The surface we are looking at is a stretch of exposed beta strand, flanked on both sides by helices and bordered by loops. It belongs to FabG, the 3-oxoacyl-(acyl-carrier-protein) reductase of bacterial fatty acid synthesis, and a minibinder of 63 residues covers it.

Here is the target: MNNAGVTRDNFILRMKEEDWDRVLGVNLKGAFNCTKSAARVMIKNRSGRIINISSVVALIGNSSQANYCAAKAGLIGLTRAMAKELGPRNITINAVAPGFITTEMTLGLPEELKKEMLSQIPLKKFGAPDEVAELVAFLASDAARYISGQTIAVDGGMSCS

And here is the starting binder: MSKLKEVSDEQLKEIAKSVAKIYEKNPGKSSALQYKYKGSPVFILFPGENPEEQLEELEKELN

Predicted complex (target, then binder):
Amino acid sequence: MNNAGVTRDNFILRMKEEDWDRVLGVNLKGAFNCTKSAARVMIKNRSGRIINISSVVALIGNSSQANYCAAKAGLIGLTRAMAKELGPRNITINAVAPGFITTEMTLGLPEELKKEMLSQIPLKKFGAPDEVAELVAFLASDAARYISGQTIAVDGGMSCS
Amino acid sequence: MSKLKEVSDEQLKEIAKSVAKIYEKNPGKSSALQYKYKGSPVFILFPGENPEEQLEELEKELN
Repeated sequence: MNNAGVTRDNFILRMKEEDWDRVLGVNLKGAFNCTKSAARVMIKNRSGRIINISSVVALIGNSSQANYCAAKAGLIGLTRAMAKELGPRNITINAVAPGFITTEMTLGLPEELKKEMLSQIPLKKFGAPDEVAELVAFLASDAARYISGQTIAVDGGMSCS
Repeated sequence: MSKLKEVSDEQLKEIAKSVAKIYEKNPGKSSALQYKYKGSPVFILFPGENPEEQLEELEKELN
């Protein structure tokens, strides 16, 4: 799984409060602070778009990542809250949740592991970086002016089950 | 605001493509991409290991 942000994975009984606080502080509080700063500019400009880069695990969870999944799920709530609050100022806020994306690292994985990953994807292939980029560019464009508060997976159907 | 650079349609797509490259080369590293597109501010946010640094860079760009 391509992760954005910081992870401190552990079995729940061994997960320290320090690691919980760190992961939420970086991944959720960090997004809050950046959103607050961006909003200041956008309110003055009476327009703007925020696109948060999340992960499919915000939608489906992942074992040993209770802190990370909680932070990423919290980002969904933050996106929705800010979309409602800033919408009257002509500002949209959305999140993109990529699934398994082809990179040099994923291409180098053992074939057995790649086969297992592909079994979780209805389209039976990894996504391409360009496919994520097209959605991001669309959400930034005027064509997406009526789309706000959404978290949109780019995951080959992985999260819809 | 004074530091946000206007970008074309083609430049916006190139910036968006860097999203996946940032993932590939620097997993877990923070990045905030910010531009103007047709006069409107656009922020693409990746939370990372140094949220305070990410925020400071963003605020420098805005001021």

Every complex we discuss is a computer model, and every binding outcome is a prediction drawn from such models, with nothing measured.

At the outset, the binder's second strand pairs with the target's strand through backbone hydrogen bonds to Arg49, Ile51 and Ile53. The binder's first helix lies by the target's Pro129 and Ala133, and its second by Cys34 and Ser37. Mutations are always in the binder, and each variant is built on and compared with the best design so far, which we call the reference.

We begin with leucine 55 to phenylalanine, and the binder is expected to bind less tightly. The leucine, in the second helix, rests against the target's Asn33. The variant cannot be placed reliably on the target, so we can only infer that the ring is too bulky here.

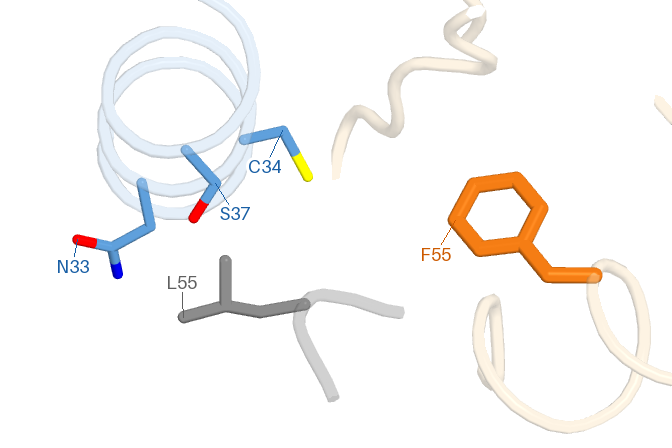
Leucine 55 to phenylalanine, laid onto the earlier design's pose near target Asn33, Cys34 and Ser37, with the old side chain gray, the new one orange and target residues blue. In every panel, a dashed line is a polar contact in that particular model; the discussion ignores those that don't recur across predictions.

Relative to the reference, valine 19 to asparagine makes a far poorer predicted binder. The valine, in the first helix, has no lasting contact with the target, yet the variant finds no dependable binding position. Contacts don't explain this; perhaps a polar amide unsettles the binder's own fold.

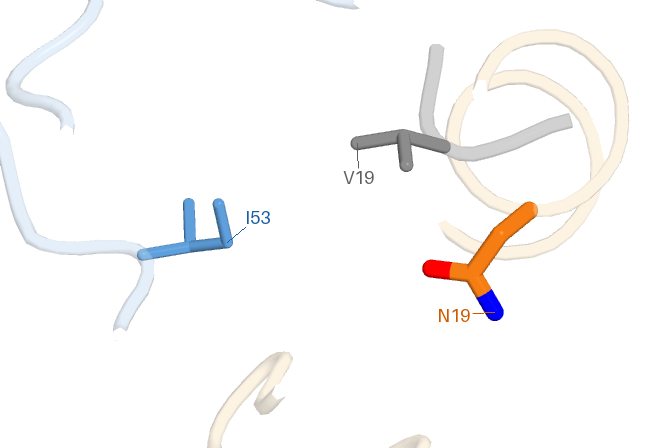
Valine 19 to asparagine, near target Ile53.

Changing isoleucine 44 to methionine should make binding weaker. This second-strand isoleucine nestles against the target's Ile53 and Val136, and with methionine the placement becomes uncertain. A longer, more flexible chain may fit that hydrophobic patch less well.

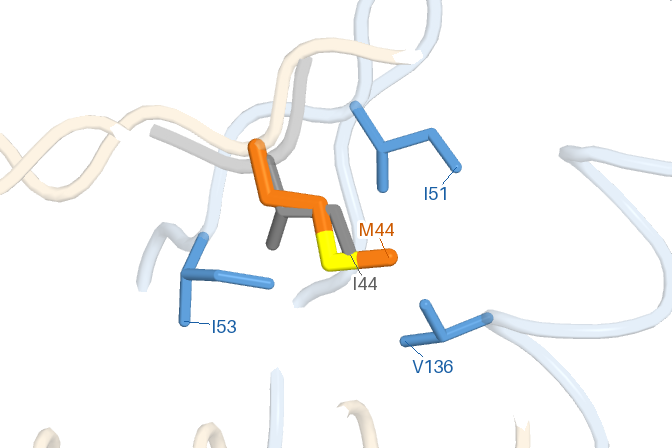
Isoleucine 44 to methionine, with target Ile51, Ile53 and Val136.

With valine 42 to glycine, the binder is predicted to underperform the reference. The valine leans on the target's Ala140, while the glycine variant yields no trustworthy arrangement. Glycine removes the side chain and probably loosens the pairing strand too.

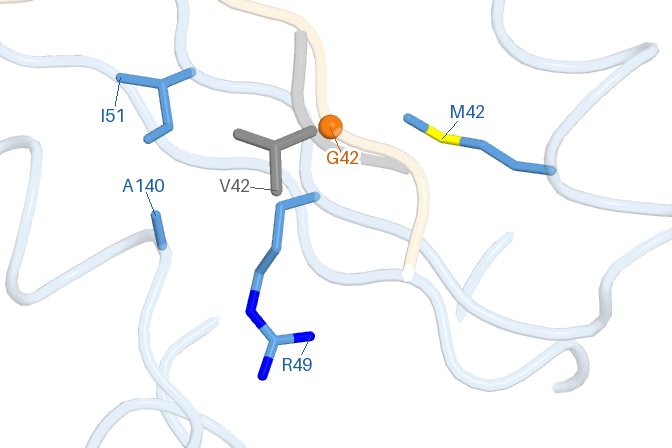
Valine 42 to glycine, with target Met42, Arg49, Ile51 and Ala140.

Now take phenylalanine 46 to tyrosine with leucine 58 to glutamine: we expect looser binding. The phenylalanine meets the target's Ile53, and the leucine its Cys34 and Ser37. Both mutations add polarity to hydrophobic contacts, and the modelled complex becomes unreliable, but we cannot tell which is responsible.

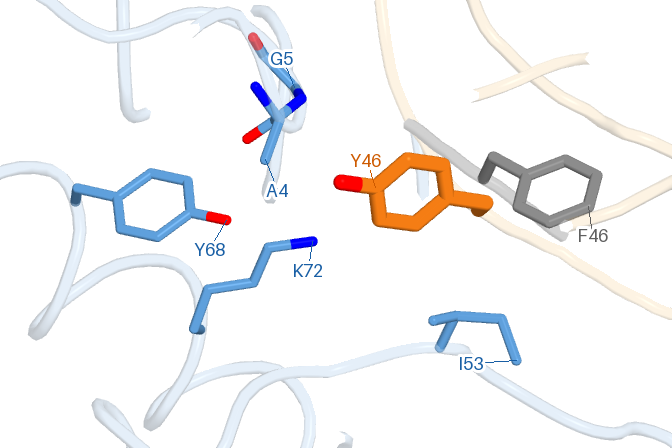
Phenylalanine 46 to tyrosine, with target Ile53, Tyr68 and Lys72.

Leucine 4 to valine, together with phenylalanine 43 to lysine, gives a much poorer predicted binder. The leucine has no persistent target contact. The phenylalanine lies against the target's Ala38 and Met42, and its backbone bonds to Arg49 and Ile51. No convincing complex emerges, and a charge in that hydrophobic spot is the likelier cause, though it isn't tested alone.

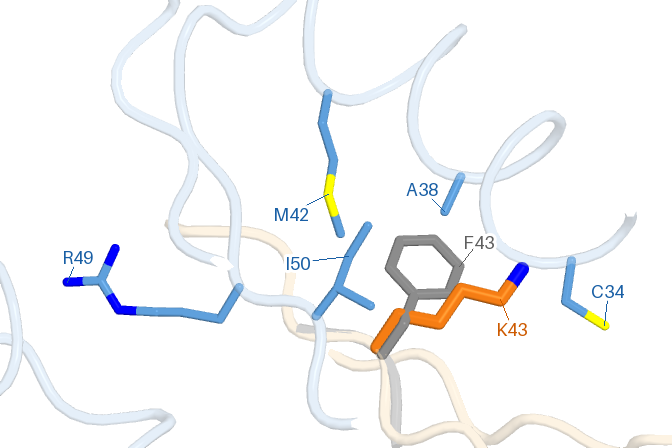
Phenylalanine 43 to lysine, with target Ala38, Met42 and Ile50.

Introducing proline 47 to aspartate should make binding tighter. The proline, in the second strand, simply rests on the target's Asn27 and Ala31. Aspartate hydrogen-bonds to Asn27 and forms a salt bridge with Lys72, so its charge seems well matched here. The whole binder also shifts, bringing its Leu12 and Lys13 against the target's Ala137 and giving up a hydrogen bond to Asn45. This variant becomes the reference.

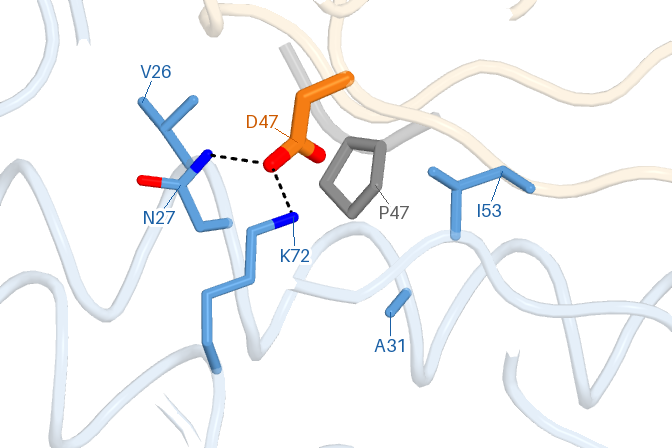
Proline 47 to aspartate, with target Asn27, Ala31 and Lys72.

With serine 30 to alanine and serine 40 to lysine in place, the binder is predicted to outbind the reference. In the first strand, Ser30 hydrogen-bonds to the backbone of the target's Val26 and Asn27; alanine instead makes a backbone-to-backbone bond with Val26 and sits against Asn27 and Gly30. In the second strand, Lys40 trades a hydrogen bond to the target's Ser47 for a salt bridge with Asp142 and a bond to the Ala140 backbone, despite the like charge of nearby Arg49. Either mutation could be helping, and we keep both.

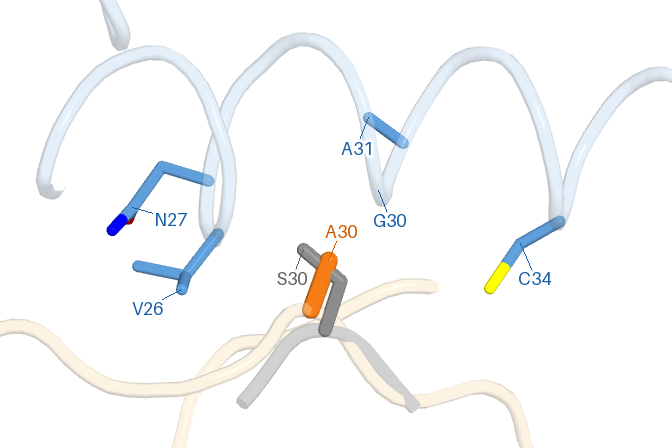
Serine 30 to alanine, with target Val26, Asn27 and Gly30.

Next come proline 27 to glycine and glutamate 49 to aspartate, and the binder is expected to hold less tightly. The loop proline touches the target's Tyr68, a contact glycine loses, and the binder's Met1 leaves the target's Asn45. Neither acid at position 49 engages the target consistently. Lost packing and a floppier loop are plausible causes.

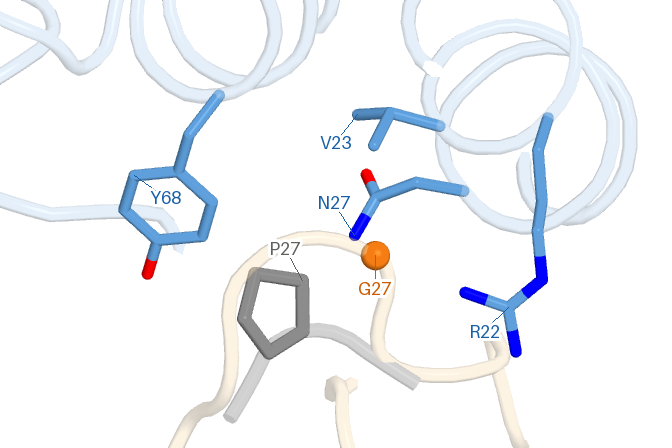
Proline 27 to glycine, with target Asn27 and Tyr68.

Lysine 38 to glutamate with leucine 45 to isoleucine makes a better predicted binder. The loop lysine has no regular partner, whereas glutamate reaches the target's Ser141 and bonds to the Asp142 backbone, although the two acids lie close. Leu45 touches the target's Cys34 and Asn52; isoleucine settles among Ala31, Cys34, Thr35 and Ile50, with the strand pairing preserved. Its branched shape may suit that pocket, but we can't separate the mutations. Both enter the reference.

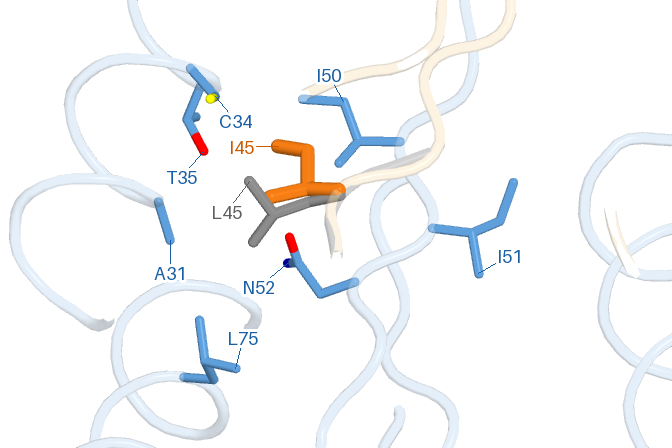
Leucine 45 to isoleucine, with target Ala31, Cys34, Thr35, Ile50 and Asn52.

Combining alanine 16 to glutamine, lysine 17 to arginine, glycine 28 to leucine and isoleucine 45 to asparagine should make binding much weaker. In the reference, Ala16 fits against the target's Ala133 and Val136, Lys17 forms a salt bridge with Asp130, and Gly28 grazes Val26 and Asn27. The variant has no dependable placement. Crowding at the small residues could contribute, as could a polar group in the pocket Ile45 fills.

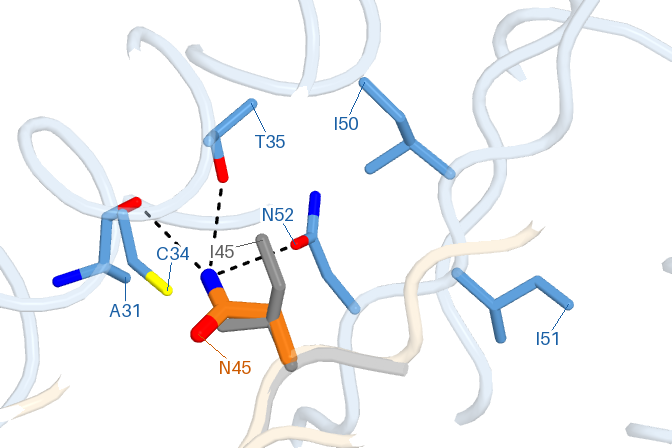
Isoleucine 45 to asparagine, with target Ala31, Cys34, Thr35 and Ile50.

With lysine 40 to serine and isoleucine 45 to proline, the binder is predicted to fall far short of the reference, and its position is again unresolved. Serine cannot make the salt bridge to the target's Asp142, though earlier designs manage with it. Proline is the stronger suspect: it lacks a backbone amide hydrogen, just where the strand bonds to the target's Ile51 and Ile53.

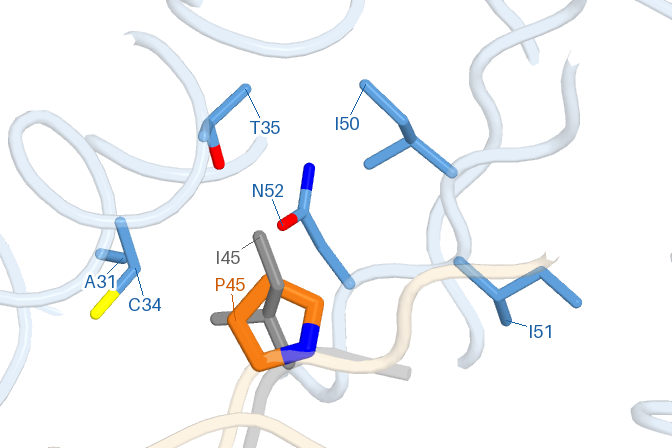
Isoleucine 45 to proline, with target Cys34, Ile50, Ile51 and Asn52.

With tyrosine 37 to phenylalanine, the binder is expected to bind about as tightly. Either ring, on the first strand, lies against the target's Ala140 and Ser141, so the hydroxyl seems dispensable. The reference stays.

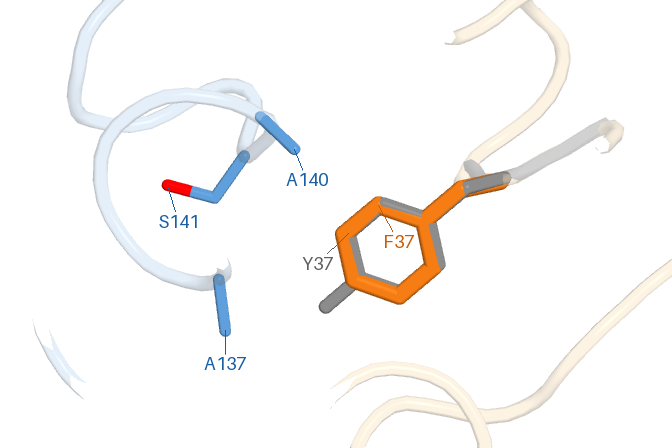
Tyrosine 37 to phenylalanine, with target Ala137, Ala140 and Ser141.

Alanine 20 to phenylalanine, lysine 21 to glutamate, tyrosine 23 to glutamine and tyrosine 37 to phenylalanine together give a better predicted binder. On the first helix, Ala20 touches the target's Pro129 and Val132, and phenylalanine extends that reach to Pro98 and Ile101. Position 21 lets go of the target's Pro129, and position 23 exchanges Met105 for glancing contact with Ala4 and Ile53. The binder's Glu24 now rests on the target's Thr103. Since the mutation at 37 is neutral alone, the helix changes probably matter, most plausibly the ring covering a hydrophobic patch. All four are carried forward.

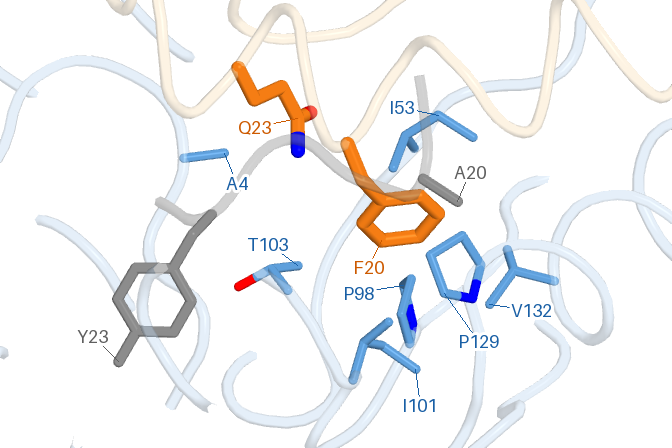
Alanine 20 to phenylalanine and tyrosine 23 to glutamine, with target Ala4, Ile53, Pro98, Ile101, Pro129 and Val132.

Changing valine 19 to alanine should leave binding about the same. Both residues only brush the target's Ile53. Recalling asparagine in the starting design, we might infer that this position tolerates lost bulk better than added polarity. We retain valine.

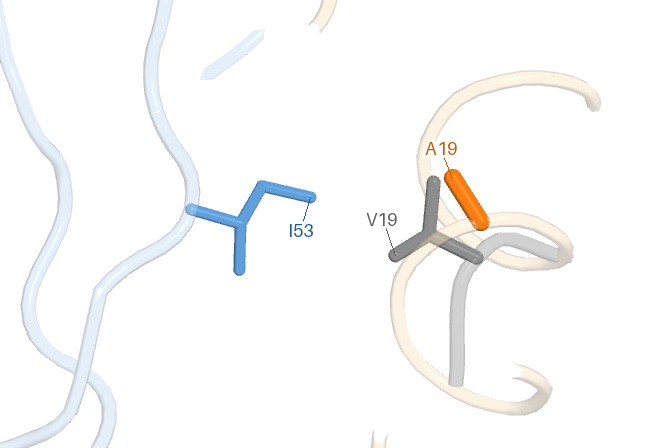
Valine 19 to alanine, near target Ile53.

With glutamate 24 to phenylalanine in place, the binder is predicted to match the reference. Glutamate hydrogen-bonds to the target's Thr103, while the ring lies on Met105 instead. One interaction seems to pay for the other, and glutamate stays.

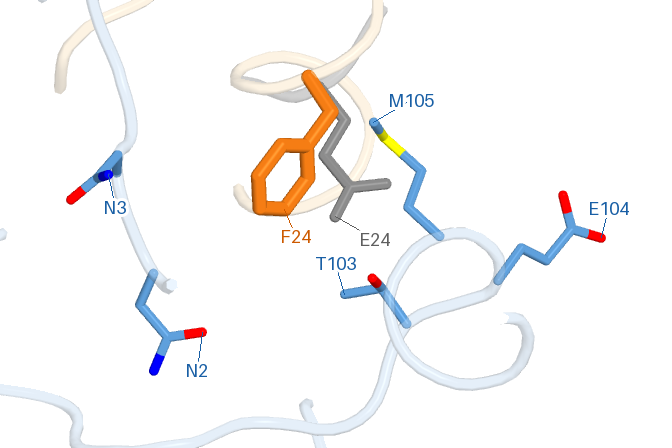
Glutamate 24 to phenylalanine, with target Thr103, Glu104 and Met105.

For phenylalanine 20 to tryptophan with isoleucine 44 to leucine, we expect much the same affinity. Tryptophan keeps the target's Pro98, Ile101 and Pro129 and swaps Val132 for Thr103, which the binder's Glu24 no longer rests on. Leucine moves from the target's Ile53 and Val136 to Ile51. The hydrophobic contacts look rearranged without net gain, and neither mutation is kept.

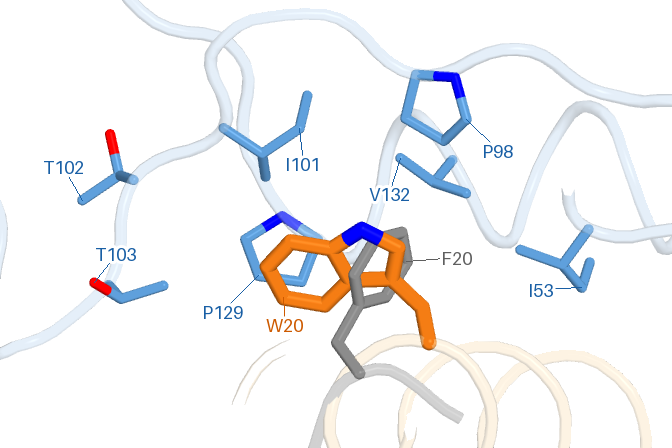
Phenylalanine 20 to tryptophan, with target Pro98, Ile101, Thr103, Pro129 and Val132.

Glutamate 24 to methionine with lysine 36 to arginine makes an equivalent predicted binder. Methionine gives up the hydrogen bond and just skims the target's Thr103 and Met105, so that bond appears inessential. Arginine grazes the target's Asn45, where lysine has no stable contact. The reference stands.

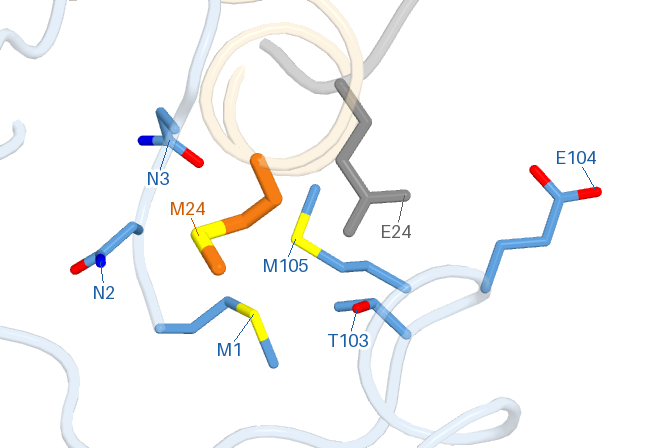
Glutamate 24 to methionine, with target Asn3, Thr103 and Met105.

Applying glutamate 24 to proline, isoleucine 44 to leucine, isoleucine 45 to leucine and aspartate 47 to threonine should make binding far weaker. The strand pairing survives, but threonine, while still touching the target's Asn27, loses the Lys72 salt bridge. Leu45 gives up the target's Thr35 and Ile50 for Asn52, and Leu44 trades Ile53 for Ile51. Proline loses the bond to Thr103 and may distort the helix. The missing salt bridge is a reasonable suspect, though the blame may be shared.

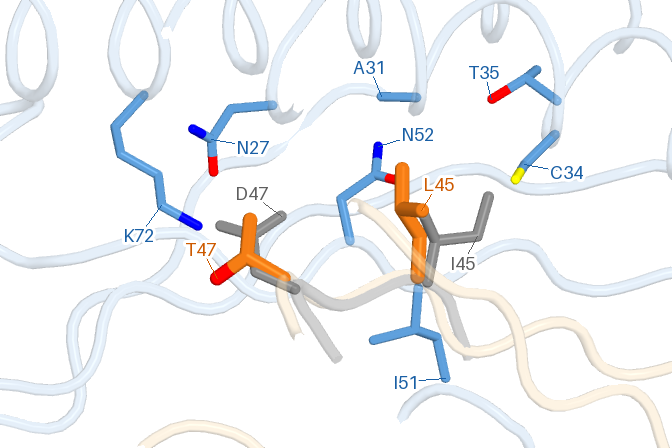
Isoleucine 45 to leucine and aspartate 47 to threonine, with target Asn27, Cys34, Thr35, Asn52 and Lys72.

The best design overall is therefore the reference that acquired Phe20, Glu21, Gln23 and Phe37, on top of Ala30, Glu38, Lys40, Ile45 and Asp47. It is predicted to bind far better than the start, with a confidently modelled interface.

Its sequence is: MSKLKEVSDEQLKEIAKSVFEIQEKNPGKASALQYKFEGKPVFIIFDGENPEEQLEELEKELN

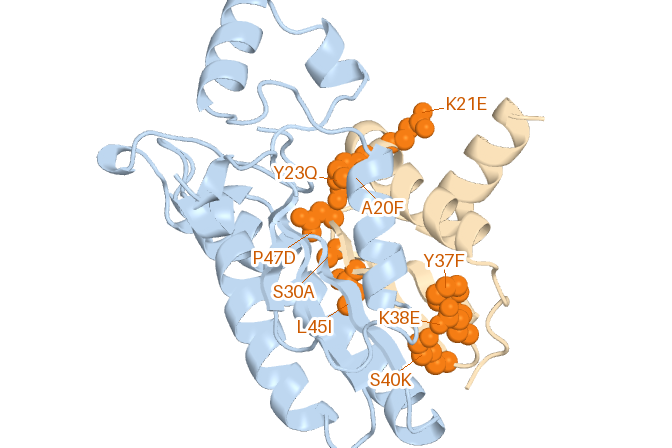
The whole final complex, with the target pale blue, the binder pale orange and side chains that differ from the start as orange spheres.

So what does this target want? The predictions favor an unbroken binder strand, with Pro41, Phe43 and Ile45 bonding through their backbones to the target's Arg49, Ile51 and Ile53. They favor hydrophobic side chains along it: valine at 42, phenylalanine at 43 and 46, and branched residues at 44 and 45.

They also favor complementary charges at the strand's ends. The binder's Asp47, facing the target's Lys72, is the one predicted gain we can assign to a single mutation. Its Lys40, facing Asp142, has support only in combination, as does an aromatic ring at 20 over the target's Pro98, Ile101 and Pro129. Binder position 24 accepts several side chains, and 37 takes either ring tried.

What the predictions suggest avoiding is glycine at binder position 42, methionine at 44, phenylalanine at 55 and asparagine at 19. Less certainly, since these come with other mutations, they argue against charge at 43, proline or a polar residue at 45, and giving up the acid at 47.